Scientist: What is the target?

Colleague: A RelE/StbE family addiction module toxin from Parabacteroides, possibly just one domain of it. The site is mostly helical, with hydrophobic residues such as L14 and W33 among charged and polar ones, and includes a strand from I3 to W5.

Scientist: Here is the target sequence: MEIIWTDFAKESVLNLLLFIRKCWGDTIAATAWGNIQKDIALLESFPEIGQVYLANKPLDIVIRELVVNKKNKIYYYIRNDKVYIVMAWDTRTNPKTLKRLLLHFFQINNY

The starting antibody Fv is: VH: EVQLVESGGGLVQPGGSLRLSCAASGFTISDYSMHWVRQAPGKGLEWVASISFQAGFSSYADSVKGRFTISADTSKNTAYLQMNSLRAEDTAVYYCARSPQPFDKRSGKMLPSYFDYWGQGTLVTVSS VL: DIQMTQSPSSLSASVGDRVTITCRASQSISSYLAWYQQKPGKAPKLLIYSASTLQSGVPSRFSGSRSGTDFTLTISSLQPEDFATYYCQQSIQFPWTFGQGTKVEIK

Modelled complex:
Amino acid sequence: MEIIWTDFAKESVLNLLLFIRKCWGDTIAATAWGNIQKDIALLESFPEIGQVYLANKPLDIVIRELVVNKKNKIYYYIRNDKVYIVMAWDTRTNPKTLKRLLLHFFQINNY
Amino acid sequence: EVQLVESGGGLVQPGGSLRLSCAASGFTISDYSMHWVRQAPGKGLEWVASISFQAGFSSYADSVKGRFTISADTSKNTAYLQMNSLRAEDTAVYYCARSPQPFDKRSGKMLPSYFDYWGQGTLVTVSS
Amino acid sequence: DIQMTQSPSSLSASVGDRVTITCRASQSISSYLAWYQQKPGKAPKLLIYSASTLQSGVPSRFSGSRSGTDFTLTISSLQPEDFATYYCQQSIQFPWTFGQGTKVEIK
Repeated sequence: MEIIWTDFAKESVLNLLLFIRKCWGDTIAATAWGNIQKDIALLESFPEIGQVYLANKPLDIVIRELVVNKKNKIYYYIRNDKVYIVMAWDTRTNPKTLKRLLLHFFQINNY
Repeated sequence: EVQLVESGGGLVQPGGSLRLSCAASGFTISDYSMHWVRQAPGKGLEWVASISFQAGFSSYADSVKGRFTISADTSKNTAYLQMNSLRAEDTAVYYCARSPQPFDKRSGKMLPSYFDYWGQGTLVTVSS
Repeated sequence: DIQMTQSPSSLSASVGDRVTITCRASQSISSYLAWYQQKPGKAPKLLIYSASTLQSGVPSRFSGSRSGTDFTLTISSLQPEDFATYYCQQSIQFPWTFGQGTKVEIK
């Protein structure tokens, strides 16, 4: 199944890697990047491996979460036989902010 | 035409230092990732270091961490490898290579780090 | 670290032969594998990326395939200019690792 990176997802991953680099240096950031690539690649063959995070019936959207780097998550959904990566998230951040950002993403993209 | 030209190799004693240069033409290095790959005489290929401008970090092989530093001067379109505390085991031809950015601007796809263009290499010999 | 194991280490073949080189990853790398050709005294040249995508300008007699963690480079009809050493490389995570190489000798 094809993997589609949204602009929001690309920005959030790059910001996450910048944060990891500043906190723990280049080696940890490079490892985190490799782990993200490896885990996203699993979605090509196993698109439903991520647990359901949120199902929104009015928008007909099922948002799944994939744990990466133990403390980070990738949020994505499946549509038209494609996997859309929505954002990367640090699990230590406020979960109300997470839900707000995800819903805002779908509102902007006319969902 | 994409071209990569390495320079700065030579003979150096153990514990010495060298700085390799990789002059790029036909493309802007900050639109790609840049890498150093080495090959000891009669041996295979070994990745040494990478710099990702898009991701904002550098990475190193364990054998060179703390001794080698990859850098770039985008105004000169040139990547560098500063090699300190050189050892006999560092004797090799050093190649400069490029790869796509992690996220392709046009397609939005995540691209793997395949080395689509290589320089001709510069020989570094570390010998007493 | 992901280890890449190539086989055979060397082979001899005649012009026109079908040549197959294999590369095994020590863990899943998806399709994040590249193949390179290196002639003596020259830099490596990219042949195939993403396991099976032919690089621009590379002859169609070269092809790549994947089965799980096993990857294959095939030369459908060996030509005199195909005398070289071939390397695989995984590109999913640091450190980027290469196979030890396969030397192809023309009889």

How should I read the results?

Colleague: Structures and binding effects alike are computed, and remain untested by experiment. Numbering runs sequentially along each chain. Antibody residues carry VH or VL, and the rest are the target's. Each variant is compared with the working design, the best so far.

Scientist: What do VH A55L and VL Q93E do? The CDR-H2 alanine grazes L14 and L17, and the CDR-L3 glutamine grazes G34 and K38.

Colleague: Computed binding goes up sharply, making this the working design. VH L55 packs against W33, and VL E93 forms a salt bridge with K38, which loses its hydrogen bond to VL Q27. Added hydrophobic contact and charge pairing could both contribute.

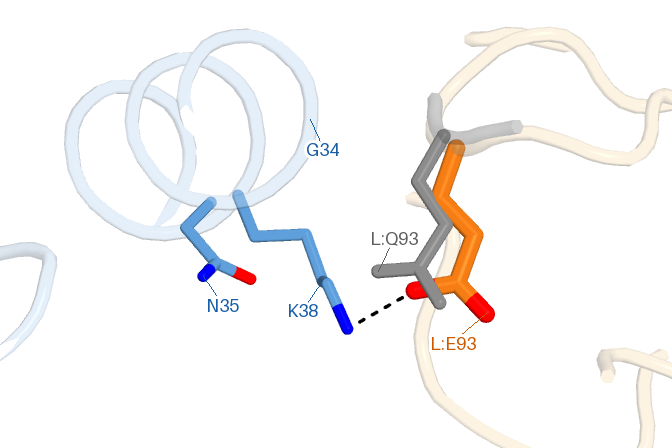
VL Q93E near G34, N35 and K38, with the old side chain gray, the new one orange and target residues blue. Here and below, any dashes link polar atoms that lie close in one sampled model; the text counts only contacts that most of the models share.

Scientist: And VH G56T with VL S91P? The glycine's backbone hydrogen-bonds to R21, while the serine brushes Q37.

Colleague: The calculation strongly disfavors the pair, and gives no reliable pose. Branched threonine or rigid proline might distort its loop.

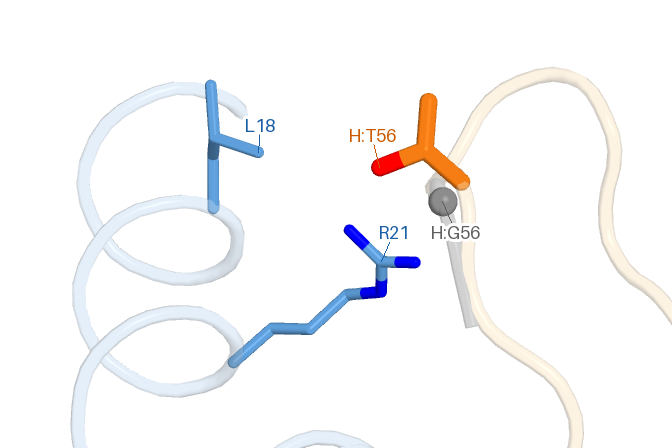
VH G56T beside L18 and R21.

Scientist: What about VH L55Y and VL E93G, replacing the residues against W33 and K38?

Colleague: Predicted binding is greatly reduced, and the binder's placement is uncertain. Glycine cannot keep the salt bridge, and tyrosine may be too bulky.

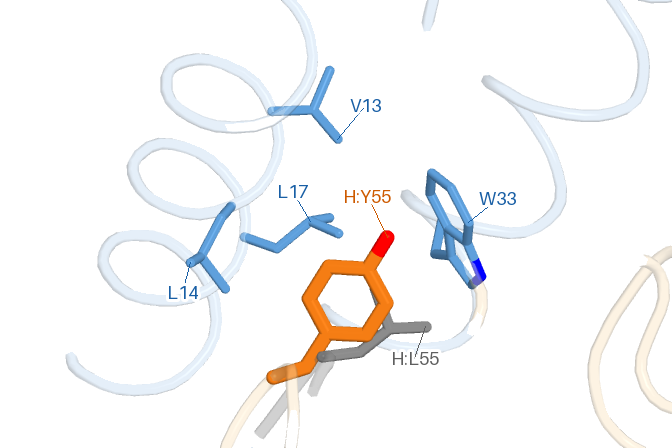
VH L55Y among V13, L14, L17 and W33.

Scientist: Take VH G56D with VL F94G. The glycine bonds to R21, and the phenylalanine rests on A30.

Colleague: The predicted effect is strongly negative, with no dependable structure. Losing the ring probably costs packing, but the aspartate could also be responsible.

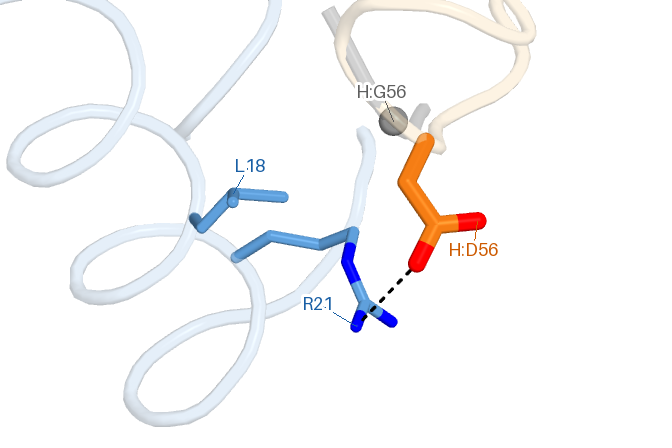
VH G56D beside L18 and R21.

Scientist: How does VL S30K fare? That CDR-L1 serine hydrogen-bonds to E44.

Colleague: Computed binding goes down steeply. Lysine lies against A41 instead of pairing with E44, while VL I92 loses packing on Q37 and VL E93 on K38. It seems too long for the serine's role, despite its complementary charge.

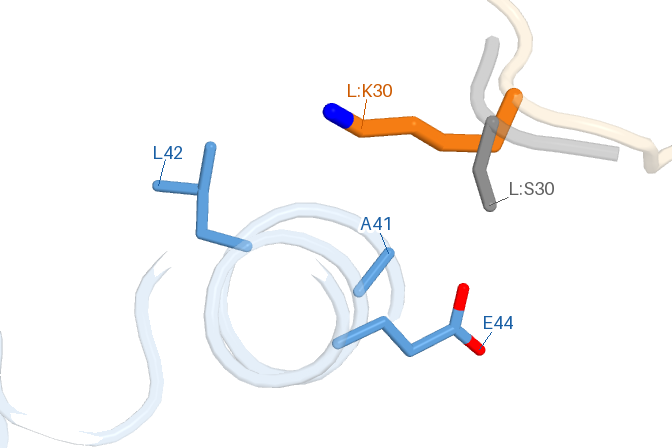
VL S30K near A41, L42 and E44.

Scientist: Suppose we combine VH G56A, at the R21 contact, with VH S59A, where serine just reaches A30.

Colleague: Predicted binding is essentially unchanged, so the working design stays. Both contacts persist. VH L55 gains L17, VL Y32 and VL S91 engage Q37, and VH Q54 loses L14. Alanine appears small enough to preserve the backbone bond.

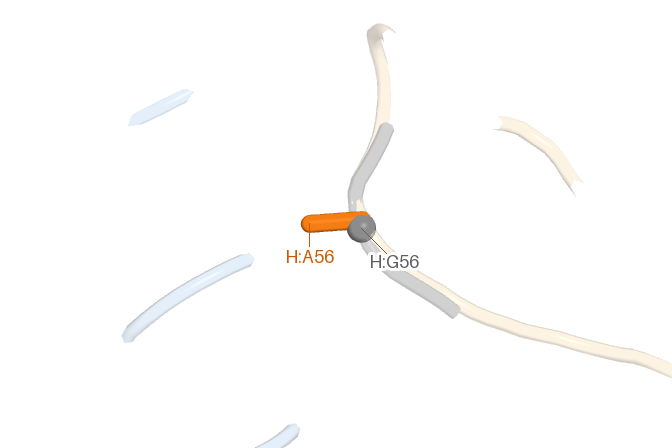
VH G56A, with no target residue close enough to draw.

Scientist: Then VH S58T with VL E93Q? The serine's backbone bonds to D26, and the glutamate pairs with K38.

Colleague: Together they are predicted to be harmful. Threonine adds a hydrogen bond to D26, but glutamine only skims G34 and K38. VL Q27 regains its bond to K38, apparently a poor substitute for the salt bridge.

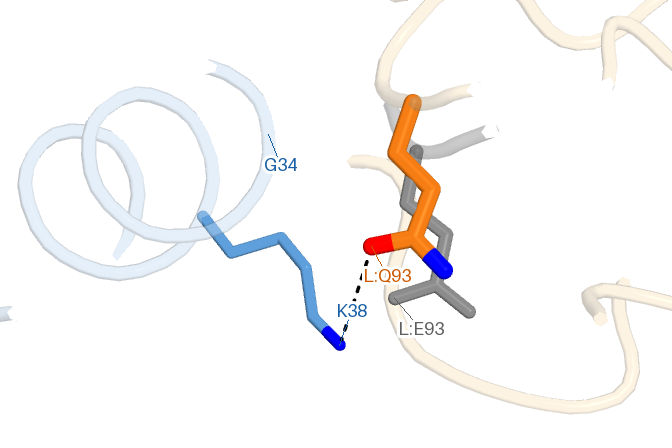
VL E93Q near G34 and K38.

Scientist: What of VH G108S and VL I92L? The CDR-H3 glycine grazes W5 and K10. The isoleucine packs on Q37 and K38, and its backbone bonds to Q37.

Colleague: The predicted effect is neutral, and neither is kept. Serine makes a backbone-to-backbone hydrogen bond with W5, and VH K109 reaches E2. Leucine keeps the packing but loses the backbone bond, and VL E93 loses packing on K38. Gains and losses may cancel.

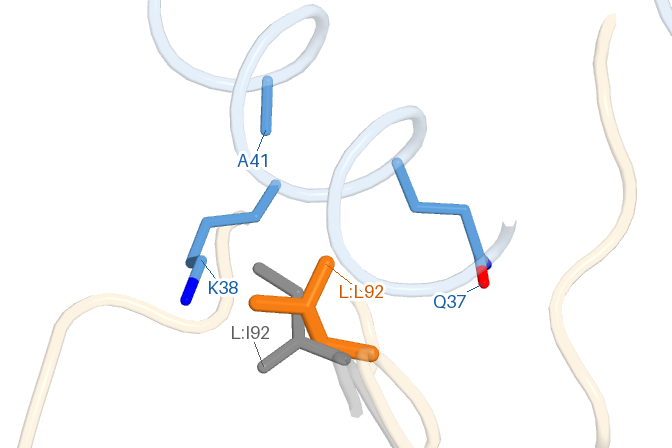
VL I92L beside Q37, K38 and A41.

Scientist: And VH S58T alone, at the D26 contact?

Colleague: It is predicted to be harmless, with no clear gain, so serine stays. The backbone bond remains and the extra hydrogen bond appears again. That points to VL E93Q as the cause of the earlier loss.

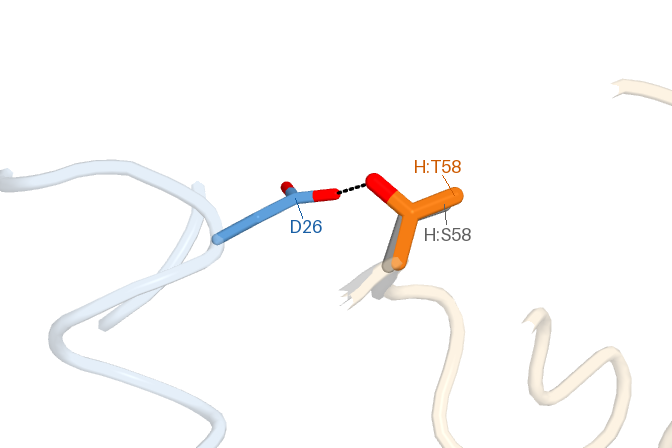
VH S58T next to D26.

Scientist: Consider VH F57M with VL I92R. The phenylalanine sits against D26, A29, A30 and W33, the isoleucine against Q37 and K38.

Colleague: Predicted binding is much reduced, without a trustworthy pose. Methionine lacks the ring's flat surface, and arginine may repel K38. Either could explain it.

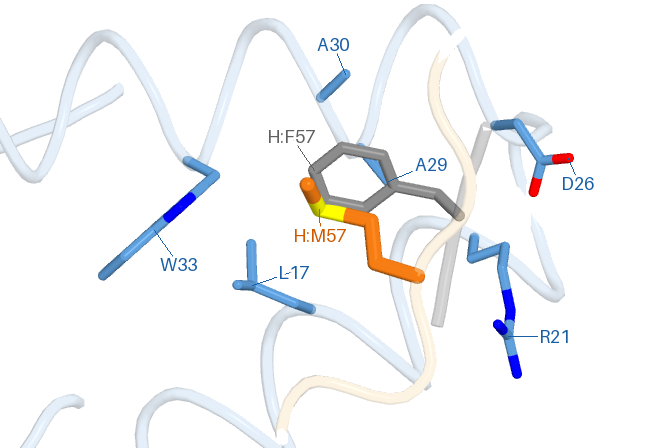
VH F57M among L17, R21, D26, A29, A30 and W33.

Scientist: What happens with VH G108D, at the glycine near W5 and K10?

Colleague: Computed binding goes up, and this becomes the working design. Aspartate packs on I4 and bonds backbone to backbone with W5. VH K109 gains E2 and VL Y32 gains Q37, though VH F103 loses V13. Serine made the same backbone bond in a pair with no net gain, so the I4 contact or the charge may matter.

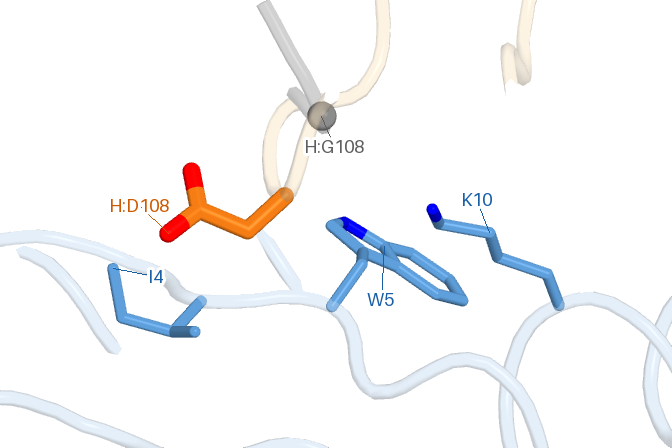
VH G108D by I4, W5 and K10.

Scientist: And VH R106S? This CDR-H3 arginine has no lasting target contact.

Colleague: Predicted binding is unchanged, and arginine stays. Serine makes no stable contact either, so the position probably contributes little.

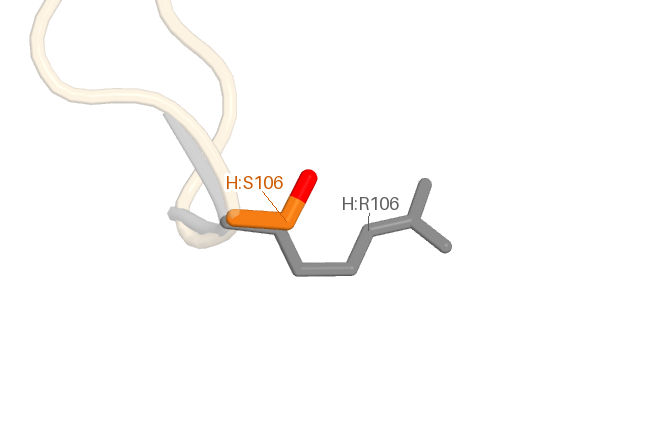
VH R106S, with no target residue near enough to show.

Scientist: How about VH F57K and VH S59F? The ring lies on the patch around A30 and W33, and the serine grazes A30.

Colleague: They are heavily disfavored by the calculation, and no convincing pose emerges. Lysine likely suits that largely nonpolar patch poorly, and the new phenylalanine may crowd it.

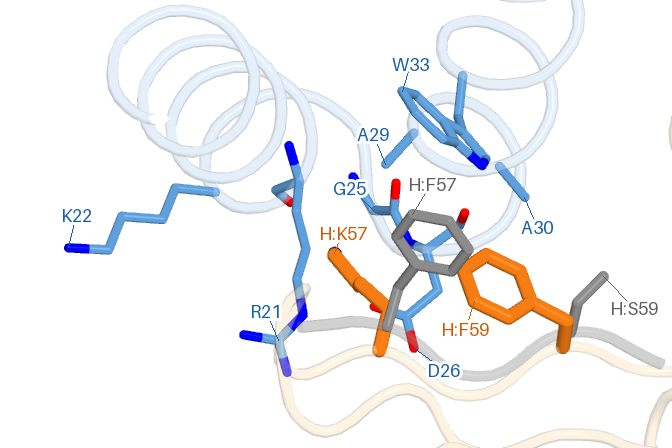
VH F57K and VH S59F laid onto the earlier design's pose, near R21, D26, A29, A30 and W33.

Scientist: What does VH L111Q do, where the CDR-H3 leucine has no steady hold on the target?

Colleague: Computed binding hardly moves, so leucine remains. Glutamine also stays out of contact, which probably explains the tolerance.

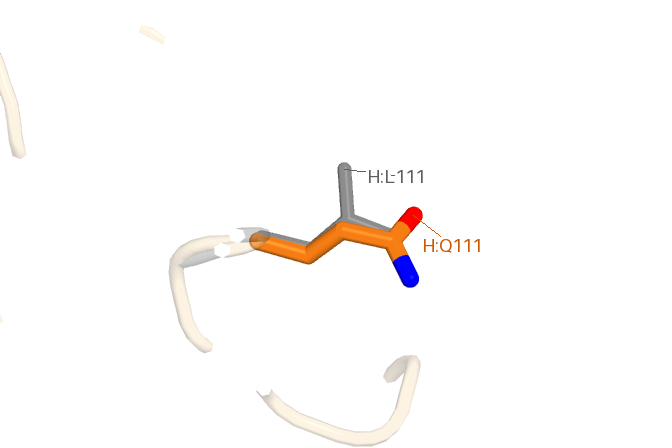
VH L111Q, with no target residue in drawing range.

Scientist: And VH D104F with VL Y32F? The aspartate's backbone bonds to K10, and the tyrosine packs on Q37.

Colleague: The pair is predicted to be harmless, but is not carried forward. Both contacts survive, presumably because one needs only backbone and the other only a ring.

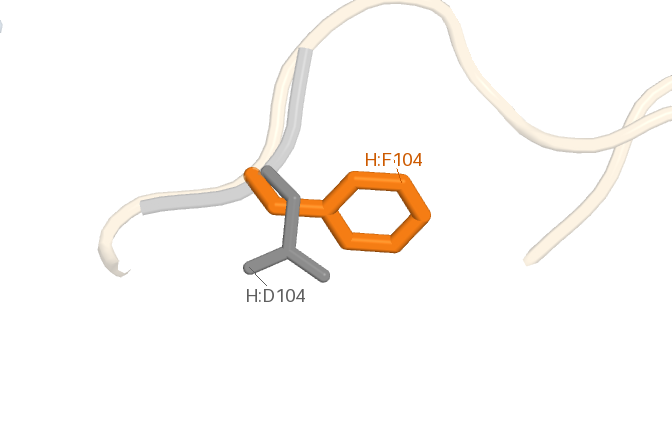
VH D104F, with no target residue close enough to draw.

Scientist: What about VH Q101E in CDR-H3 and VL W96F in CDR-L3? Neither original residue consistently touches the target.

Colleague: Predicted binding is improved, giving a new working design. Neither replacement makes a steady contact, so contacts do not explain the gain, and neither mutation can be credited alone.

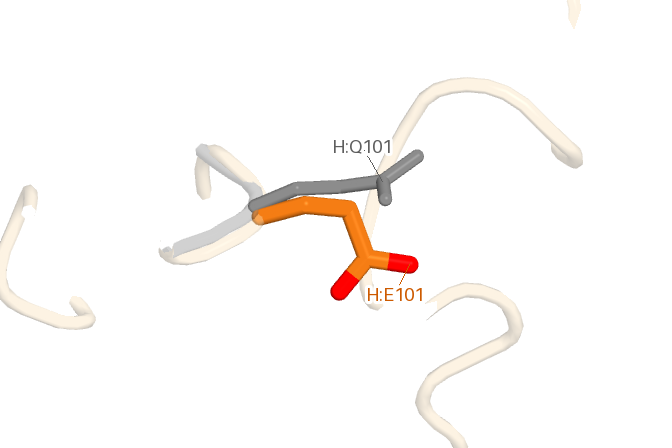
VH Q101E, with no target residue near enough to show.

Scientist: And VH M110Y? This CDR-H3 methionine nestles against W5, W33 and Q37.

Colleague: The predicted effect is strongly negative. Tyrosine keeps those neighbors and adds a hydrogen bond to Q37, but VL Y32 loses its packing there. A rigid ring probably fits this space less well than flexible methionine.

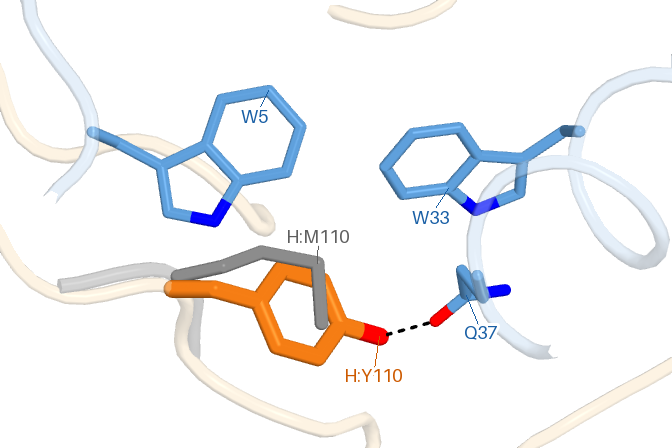
VH M110Y against W5, W33 and Q37.

Scientist: Which design is best overall?

Colleague: The one with VH A55L, VH Q101E, VH G108D, VL Q93E and VL W96F. Its predicted binding is far better than the start's, and its interface is modeled with confidence.

Its sequence is: VH: EVQLVESGGGLVQPGGSLRLSCAASGFTISDYSMHWVRQAPGKGLEWVASISFQLGFSSYADSVKGRFTISADTSKNTAYLQMNSLRAEDTAVYYCARSPEPFDKRSDKMLPSYFDYWGQGTLVTVSS VL: DIQMTQSPSSLSASVGDRVTITCRASQSISSYLAWYQQKPGKAPKLLIYSASTLQSGVPSRFSGSRSGTDFTLTISSLQPEDFATYYCQQSIEFPFTFGQGTKVEIK

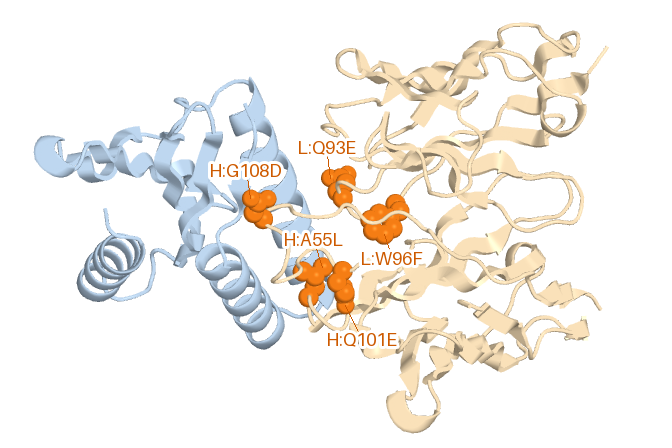
The whole final complex, with the target pale blue, the binder pale orange and side chains that differ from the start as orange spheres.

Scientist: So what does this target want from a binder?

Colleague: The predictions favor a hydrophobic core around W33, made of VH L55, VH F57, VH P102, VH F103 and flexible VH M110, with VH F103 also covering W5 and L14. VL I92 and VL F94 extend the packing to K38 and A30.

At the rim, they favor an acid at VL 93 facing K38, a short hydrogen-bonding residue at VL 30 facing E44, and aspartate at VH 108 along the strand. VH K105 and VH K109 form salt bridges with E11 and E2, though neither is varied. Backbone bonds hold R21, D26 and K10, with glycine or alanine tolerated at VH 56. VH E101 and VL F96 are favored as a pair.

They argue against lysine at VL 30, tyrosine at VH 110 and neutralizing VL E93. Larger residues at VH 55 or VH 56, and losing the rings at VH 57 or VL 94, also look risky, though that evidence comes only from paired mutations. An extra hydrogen bond does not by itself ensure better predicted binding.